The target is a bacterial single-stranded DNA-binding protein: MMARGVNKAILIGNLGNDPDMRYTASGAAVANISIATAESWRDKESGEQQERTEWHRVVAFGRLAEIMGEYLRKGSQVYIEGRIQTRKWQDKEGQDRYTTEIVANELQMLGGKGGSSANYDSAPQSQQSAPAPQAASSSAAAAPADDFDDDIPF

The starting design is a 64-residue minibinder: PDFYFETLAEADARLVVMNARMVELDELYRATGGRDPAIREAYLDYQEIYHDFMHAYFDVYDAQ

This is the structural model for those sequences.
């Protein structure tokens, strides 16, 4: 008998880029977004304010992907539910690579009432700076490890 | 499931089948609000397969 676990990710965060939209020849949609979740705390030793940001690769298909492409932009705040899926692939040099993505099945747009829709073509992080500094569950205090925004091999 | 296609025509033919099933499951999932355990399980399991398929699809798409 195989025991079943739970595979569910829940994110509230802000898009790092406009959705990367791709379409098959027949028009089936795929959307790739990156979501930043930030955390801040006060370091017990130094007493200084610390911040950490974790970046998440999120992919969506079909209707959900189309909604993302139509309504989301860099800086948009969203609630996402999905499943964590790690894909093995080989780069051009033949090396095994592993990419962890969250395959979305639910989306809620968390728009602010402070006129943030008027800033679609600007740097949209301005209106929700307060919720952005949250980065506790990420890796060590060093820099973000990966080019999270660039090389999604779709 | 490991997907591999040599030509875009092969991938497109498979897409017809894969997409029809994904759309069917998505409709059932949304109609039940994600609250039916059997439908939710089928939807999420297929979505994982569909995700793998779409990677293989675009691998061949980009190679053409």
């Amino acid at each position: 008998m195989m025991a079943r676990g739970v595979n569910k990710a829940i994110l509230i965060g802000n898009l790092g880029n406009d959705p990367d939209m791709r379409y098959t020849a027949s028009g089936a949609a795929v959307a790739n977004i990156s979501i930043a979740t930030a955390e801040s705390w006060r370091d017990k030793e130094s007493g200084e304010q610390q911040e950490r940001t974790e970046w998440h690769r999120v992919v969506a298909f079909g209707r959900l992907a189309e909604i993302m492409g139509e309504y989301l932009r860099k800086g948009s705040q969203v609630y996402i539910e999905g499943r964590i899926q790690t894909r093995k692939w080989q780069d051009k040099e033949g090396q095994d690579r592993y990419t962890t993505e969250i395959v979305a099945n639910e989306l809620q747009m968390l728009g602010g009432k402070g006129g943030s829709s008027a800033n679609y073509d600007s740097a949209p992080q301005s209106q929700q700076s307060a919720p952005a500094p949250q980065a506790a569950s990420s890796s060590a205090a060093a820099a973000p490890a990966d080019d999270f925004d660039d090389d999604i091999p779709f | 499931p490991d997907f591999y296609f040599e030509t875009l025509a092969e991938a497109d033919a498979r897409l017809v089948v894969m997409n029809a099933r994904m759309v069917e499951l998505d409709e059932l999932y949304r109609a039940t609000g994600g609250r039916d355990p059997a439908i939710r399980e089928a939807y999420l399991d297929y979505q994982e397969i569909y995700h793998d398929f779409m990677h293989a699809y675009f691998d061949v798409y980009d190679a053409q």

The site lies mainly on the target's strands, where hydrophobic F61 and V103 sit among polar and charged groups, including R22, R83, Q85, R87, E101, N105 and E106. Target T24 leads into a loop at A25 and S26. The binder's second helix supplies most of the starting contacts, and its first helix adds the rest. The structures and binding effects described here are plausible, but they are computed predictions, not measurements. Residues below belong to the binder unless identified as the target's.

What happens when the second helix takes L44→E + H51→N + H55→I + F58→E?

Result: A large predicted loss. The original residues reach target R83, F61, R87 and R22, respectively, among others, whereas the variant cannot be placed reliably on the target. Stripping away ring packing and hydrogen bonds together may be too disruptive, but no single substitution can be blamed. The starting design remains the current lead.

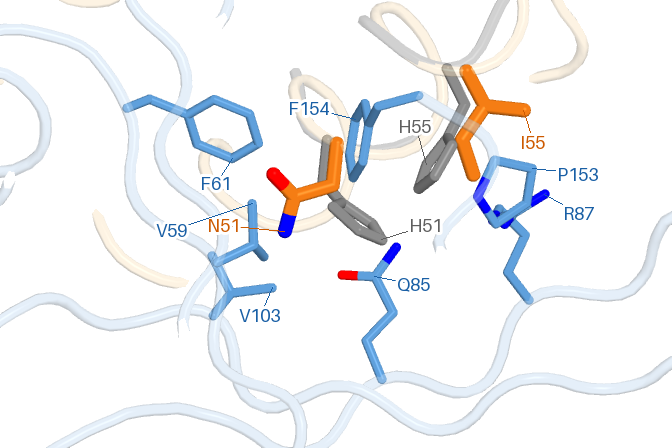
H51→N and H55→I are laid onto the earlier pose near target F61, Q85 and R87, with old side chains gray, new ones orange and target residues blue. Throughout, dashed lines are the polar contacts of just the one model drawn; the text counts only contacts that most of the models share.

How does L44→I fare on its own?

Result: The prediction is a loss. L44 rests against target R83 and hydrogen-bonds to it through the backbone. Isoleucine touches target R83 and N105 but lacks that bond, and R30 loses its links to target N105 and E106. Branching closer to the backbone may alter the fit, at a cost that a new salt bridge from R40 to target E81 does not cover.

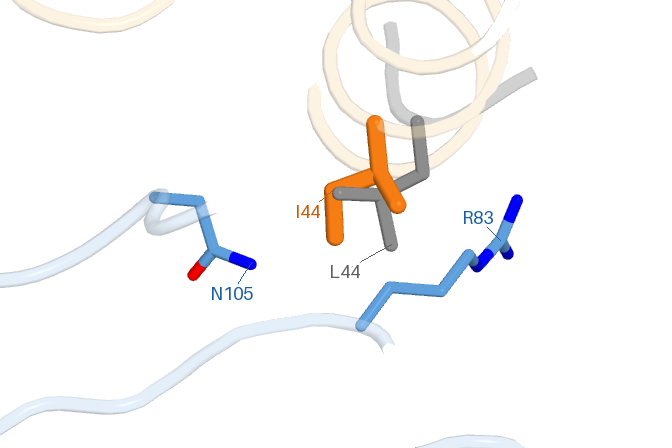
L44→I is shown beside target R83 and N105.

What does Y50→F, which removes a hydroxyl from the second helix, do?

Result: It brings a predicted loss. Both rings lie against target F61, and the only contact to disappear is between M54 and target T24. Tyrosine's hydroxyl has no evident partner on the target, so the contacts leave this outcome largely unexplained.

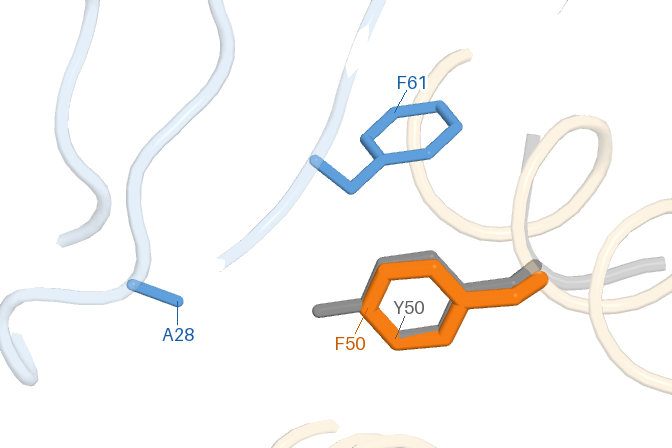
Y50→F is shown with target A28 and F61.

How does a smaller ring, Y43→H, perform earlier in that helix?

Result: The predicted loss is large. Tyrosine leans on target N105, while histidine finds no lasting partner. R30 also lets go of target N105 and E106, and Q47 of target V103, suggesting that the larger ring helps seat this end of the starting design.

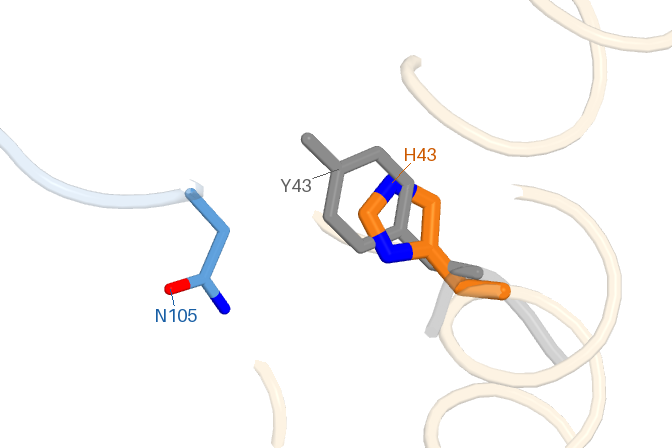
Y43→H is shown next to target N105.

What comes of D26→W + E48→Q, one substitution in each helix?

Result: Together they give a predicted loss. W26 reaches target R63, where aspartate had no stable contact. Q48 hydrogen-bonds to target Q85 but gives up E48's salt bridge to target R83. D12 picks up target T24, A25 and S26, while R30 releases target N105 and E106. The lost salt bridges may outweigh the additions, though the two substitutions cannot be judged separately.

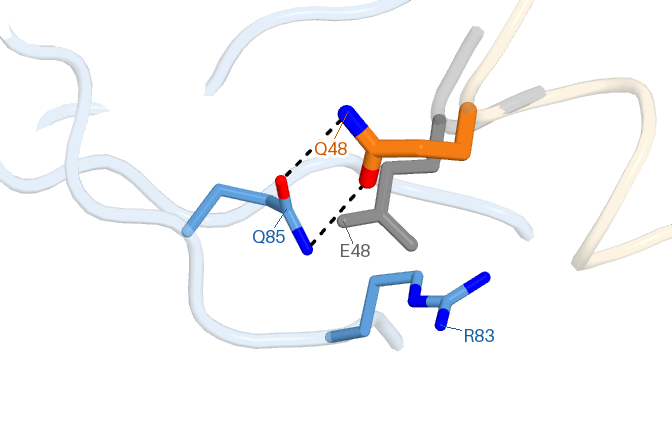
E48→Q is shown with target R83 and Q85.

What if Y50→Q puts a flexible amide in place of the ring?

Result: A large loss is predicted. Glutamine only grazes target F61, and packing also disappears between E48 and target Q85 and between M54 and target T24, although D12 gains hydrogen bonds. Since phenylalanine costs less here, an aromatic surface against target F61 appears to matter.

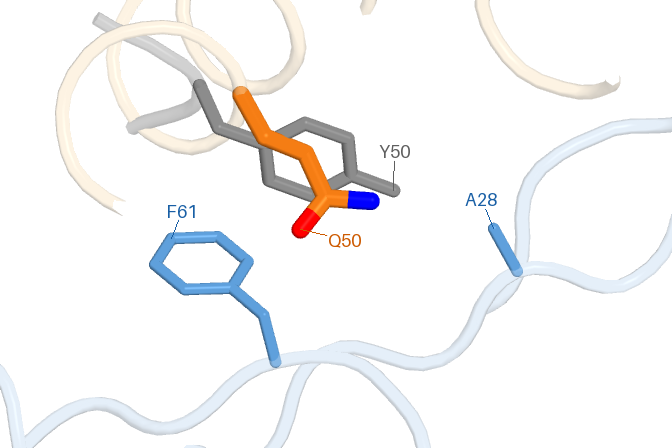
Y50→Q is shown near target A28 and F61.

How does F58→V behave near the end of the second helix?

Result: This variant shows a large predicted loss. Phenylalanine spans target R22, Y23, T24 and F154, whereas valine reaches only target V30. The binder settles into a different position, and Y29 and R30 lose their bonds to the target. Valine is hydrophobic too, but probably too short to stand in for the ring.

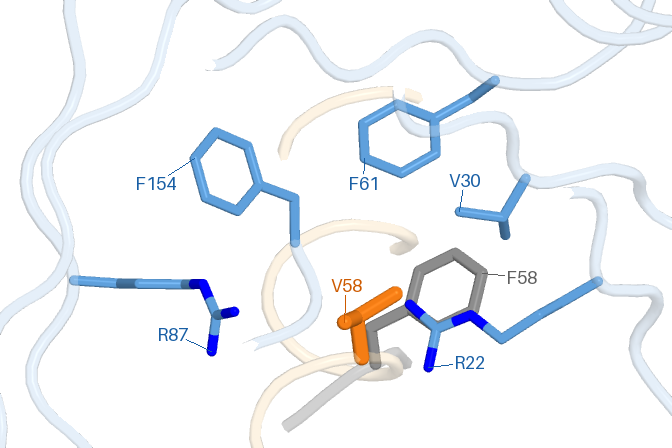
F58→V is shown near target R22, V30 and F154, with the old binder laid onto the new pose.

What is the effect of D26→E + E48→M?

Result: A predicted gain, making this variant the current lead. E26 just brushes target R63 and L64. M48 trades the salt bridge to target R83 for packing across target R83, Q85 and V103, and M54 gains contact with target V30. Methionine plausibly suits both the valine and the carbon-rich stems of its polar neighbours, although its contribution is not isolated from that of E26.

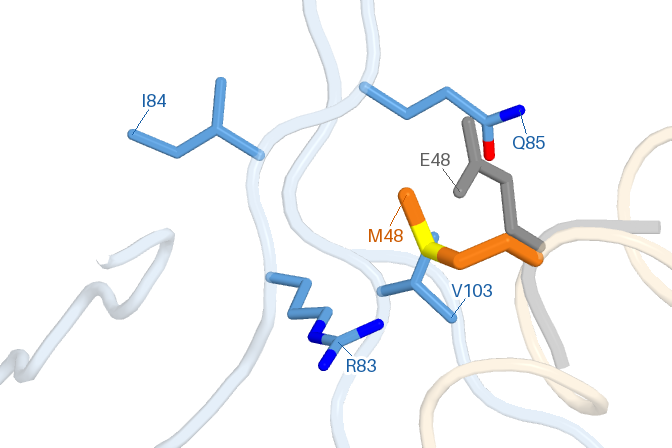
E48→M is shown among target R83, I84, Q85 and V103.

On this new background, how does R30→Y + L44→I + H51→N + M54→I do?

Result: The combination yields a predicted gain and becomes the current lead. R30 had been sitting near the like-charged target R63, and tyrosine packs there instead, presumably easing repulsion. I44 keeps contact with target R83 and N105. N51 covers less surface than histidine but retains the hydrogen bonds to target Q85 and E101. I54 holds target V30 and F61 while leaving target T24 and F154.

L44→I was a predicted loss alone, so either its effect depends on context or the other substitutions make up for it.

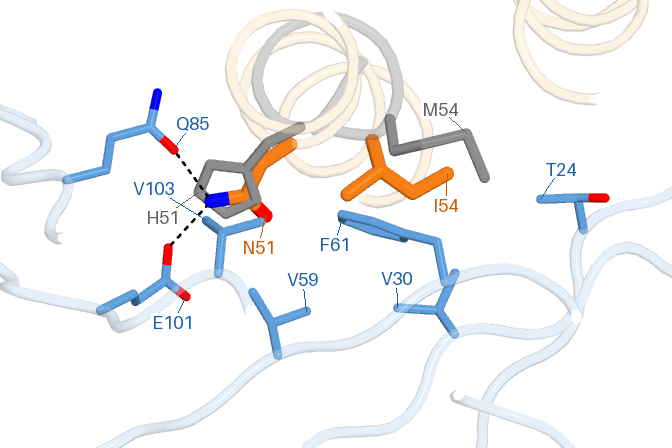
H51→N and M54→I are shown with target V30, F61, Q85 and E101.

What follows from M22→L + E26→D + H55→E + Y57→I, spread over both helices?

Result: There is a large predicted loss, and no dependable binding arrangement emerges. In the current lead, M22 touches target F61, E26 and Y57 bond to the backbone of target R63 and A25, respectively, and H55 bonds to target R87 and E101. Glutamate at position 55 could repel target E101, but any of these substitutions may contribute.

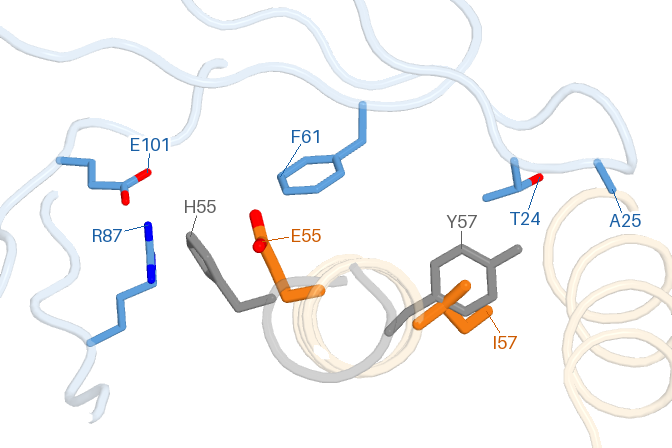
H55→E and Y57→I are shown with target T24, A25, R87 and E101.

What does Y50→F do when made in the current lead?

Result: Predicted binding is essentially unchanged, and Y50 stays. Either ring meets target F61, and L15 adds a contact with target S26. The hydroxyl seems dispensable here, although removing it was costly in the starting design. A verdict on a substitution need not carry over to another background.

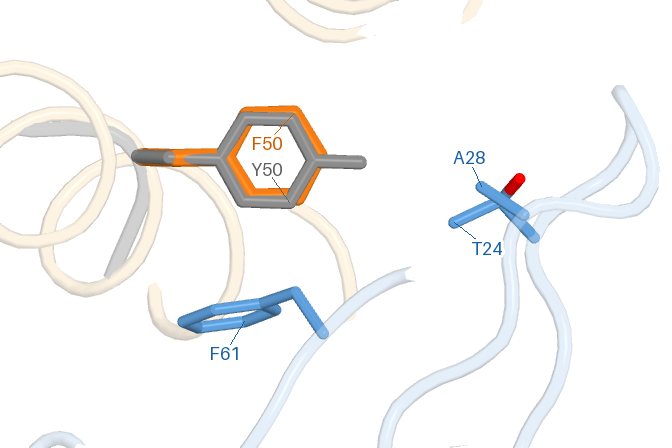
Y50→F is shown alongside target T24, A28 and F61.

How does a negative charge, F58→D, work out?

Result: It comes out as a predicted loss. Aspartate forms a salt bridge with target R22 but surrenders the ring's packing against target R22, Y23 and V30. I54 also parts from target V30, and R40 from target E81. The new charge pair apparently cannot replace a broad contact surface.

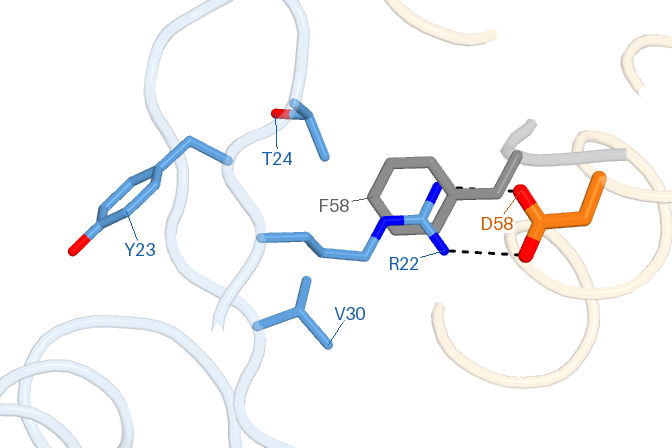
F58→D is shown with target R22, Y23, T24 and V30.

What about E26→Q + N51→F?

Result: The pair produces a predicted loss. Q26 keeps the bond to the backbone of target R63 and adds one to that of target F61. F51 touches more of the target, including its V59 and R87, but cannot make asparagine's hydrogen bonds to target Q85 and E101. M48, D52 and H55 also lose bonds to that target pair. This polar network may be worth more than the extra packing.

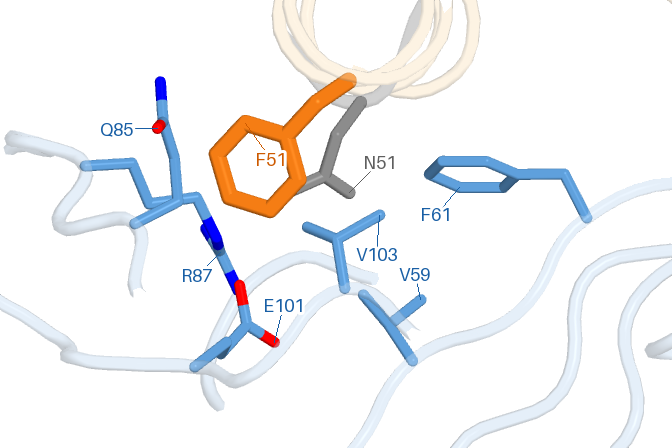
N51→F is shown among target F61, Q85, R87, E101 and V103.

How do two larger side chains, M22→W + F58→Y, fare?

Result: Predicted binding suffers a large loss. W22 keeps methionine's contact with target F61 and extends to target G62. Y58 stays against target R22 and bonds to the backbone of target Y23, but no longer packs against target Y23 or V30. Y57 also loses its hold on target T24 and A25. Added bulk at either position may disturb the fit.

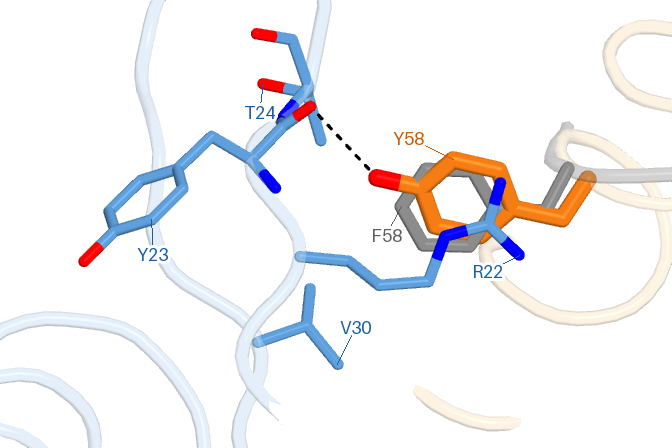
F58→Y is shown beside target R22, Y23, T24 and V30.

What happens when L15→D swaps a hydrophobic side chain for an acid in the first helix?

Result: A gain is predicted, and this variant becomes the current lead. Leucine simply rests on target T24. Aspartate keeps that contact and hydrogen-bonds to target T24 and S26, as well as to the backbone of target A25 and S26. The hydroxyls and backbone NH groups around this loop likely suit a short carboxylate that can accept several bonds.

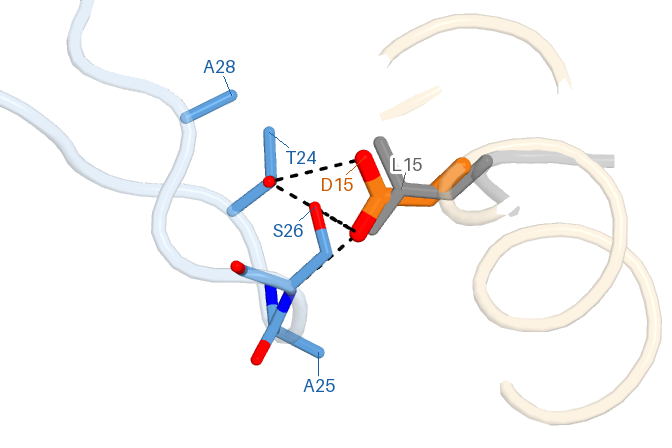
L15→D is shown with target T24, A25, S26 and A28.

Where does N19→Y + E41→R, one substitution in each helix, leave the design?

Result: Predicted binding holds about level, and neither substitution is kept. Y19 replaces a hydrogen bond to target S26 with packing along target S26, G27 and A28. R41 loses glutamate's salt bridge to target R4 and finds no steady partner. The effects may cancel, or both may be small.

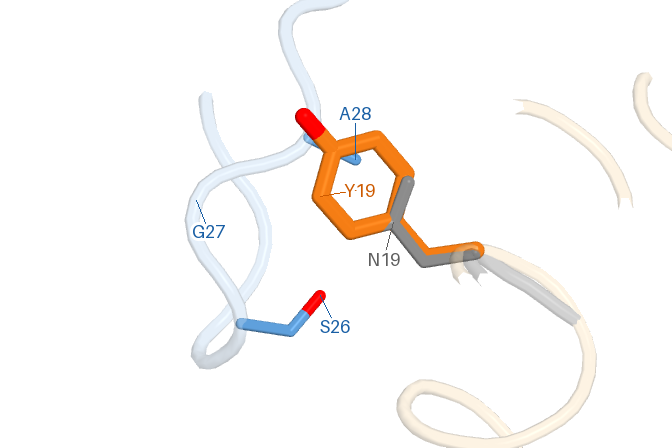
N19→Y is shown near target S26, G27 and A28, with the old binder laid onto the new pose.

The best design overall carries L15→D + D26→E + R30→Y + L44→I + E48→M + H51→N + M54→I. It shows a large predicted gain over the start, with a confidently modelled interface.

Its sequence is: PDFYFETLAEADARDVVMNARMVELEELYYATGGRDPAIREAYIDYQMIYNDFIHAYFDVYDAQ

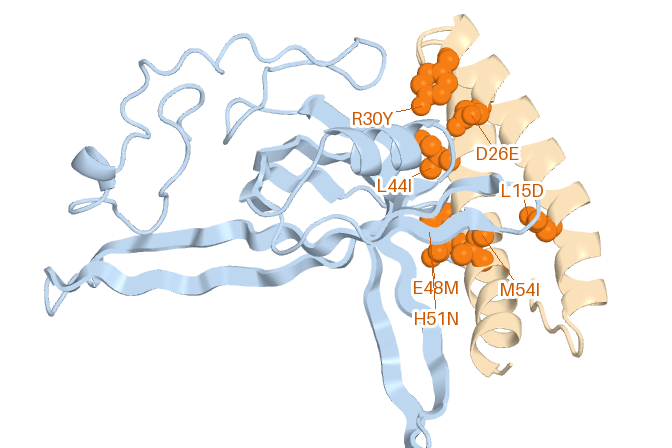
The whole final complex is shown with the target pale blue, the binder pale orange and the side chains that differ from the start as orange spheres.

For this target, the predictions favor a hydrophobic centre with well-placed hydrogen bonds beside it. An aromatic ring at position 50 covers target F61, flanked by nonpolar M22 and I54, while M48 lies across target R83, Q85 and V103. Positions 51 and 55 appear to need side chains that can bond to the target's Q85, R87 and E101 cluster, as asparagine and histidine do, though that evidence comes from combined substitutions.

Toward one end, the predictions favor phenylalanine at 58 against target R22 and Y23, and a short acceptor, aspartate, at 15 facing target T24 to S26, with Y57 reaching the same stretch. Elsewhere, neutral Y30 and acidic E26 meet target R63, and D45 and D62 pair with target R83 and R22, respectively.

The predictions argue against removing the rings at 50 and 58, or shrinking Y43, which mattered in the starting design although it has no steady contact in the final one. More tentatively, they disfavor extra bulk at 22 and 58 together, a positive charge beside target R63, and trading the hydrogen bonds to target Q85 and E101 for more hydrophobic surface.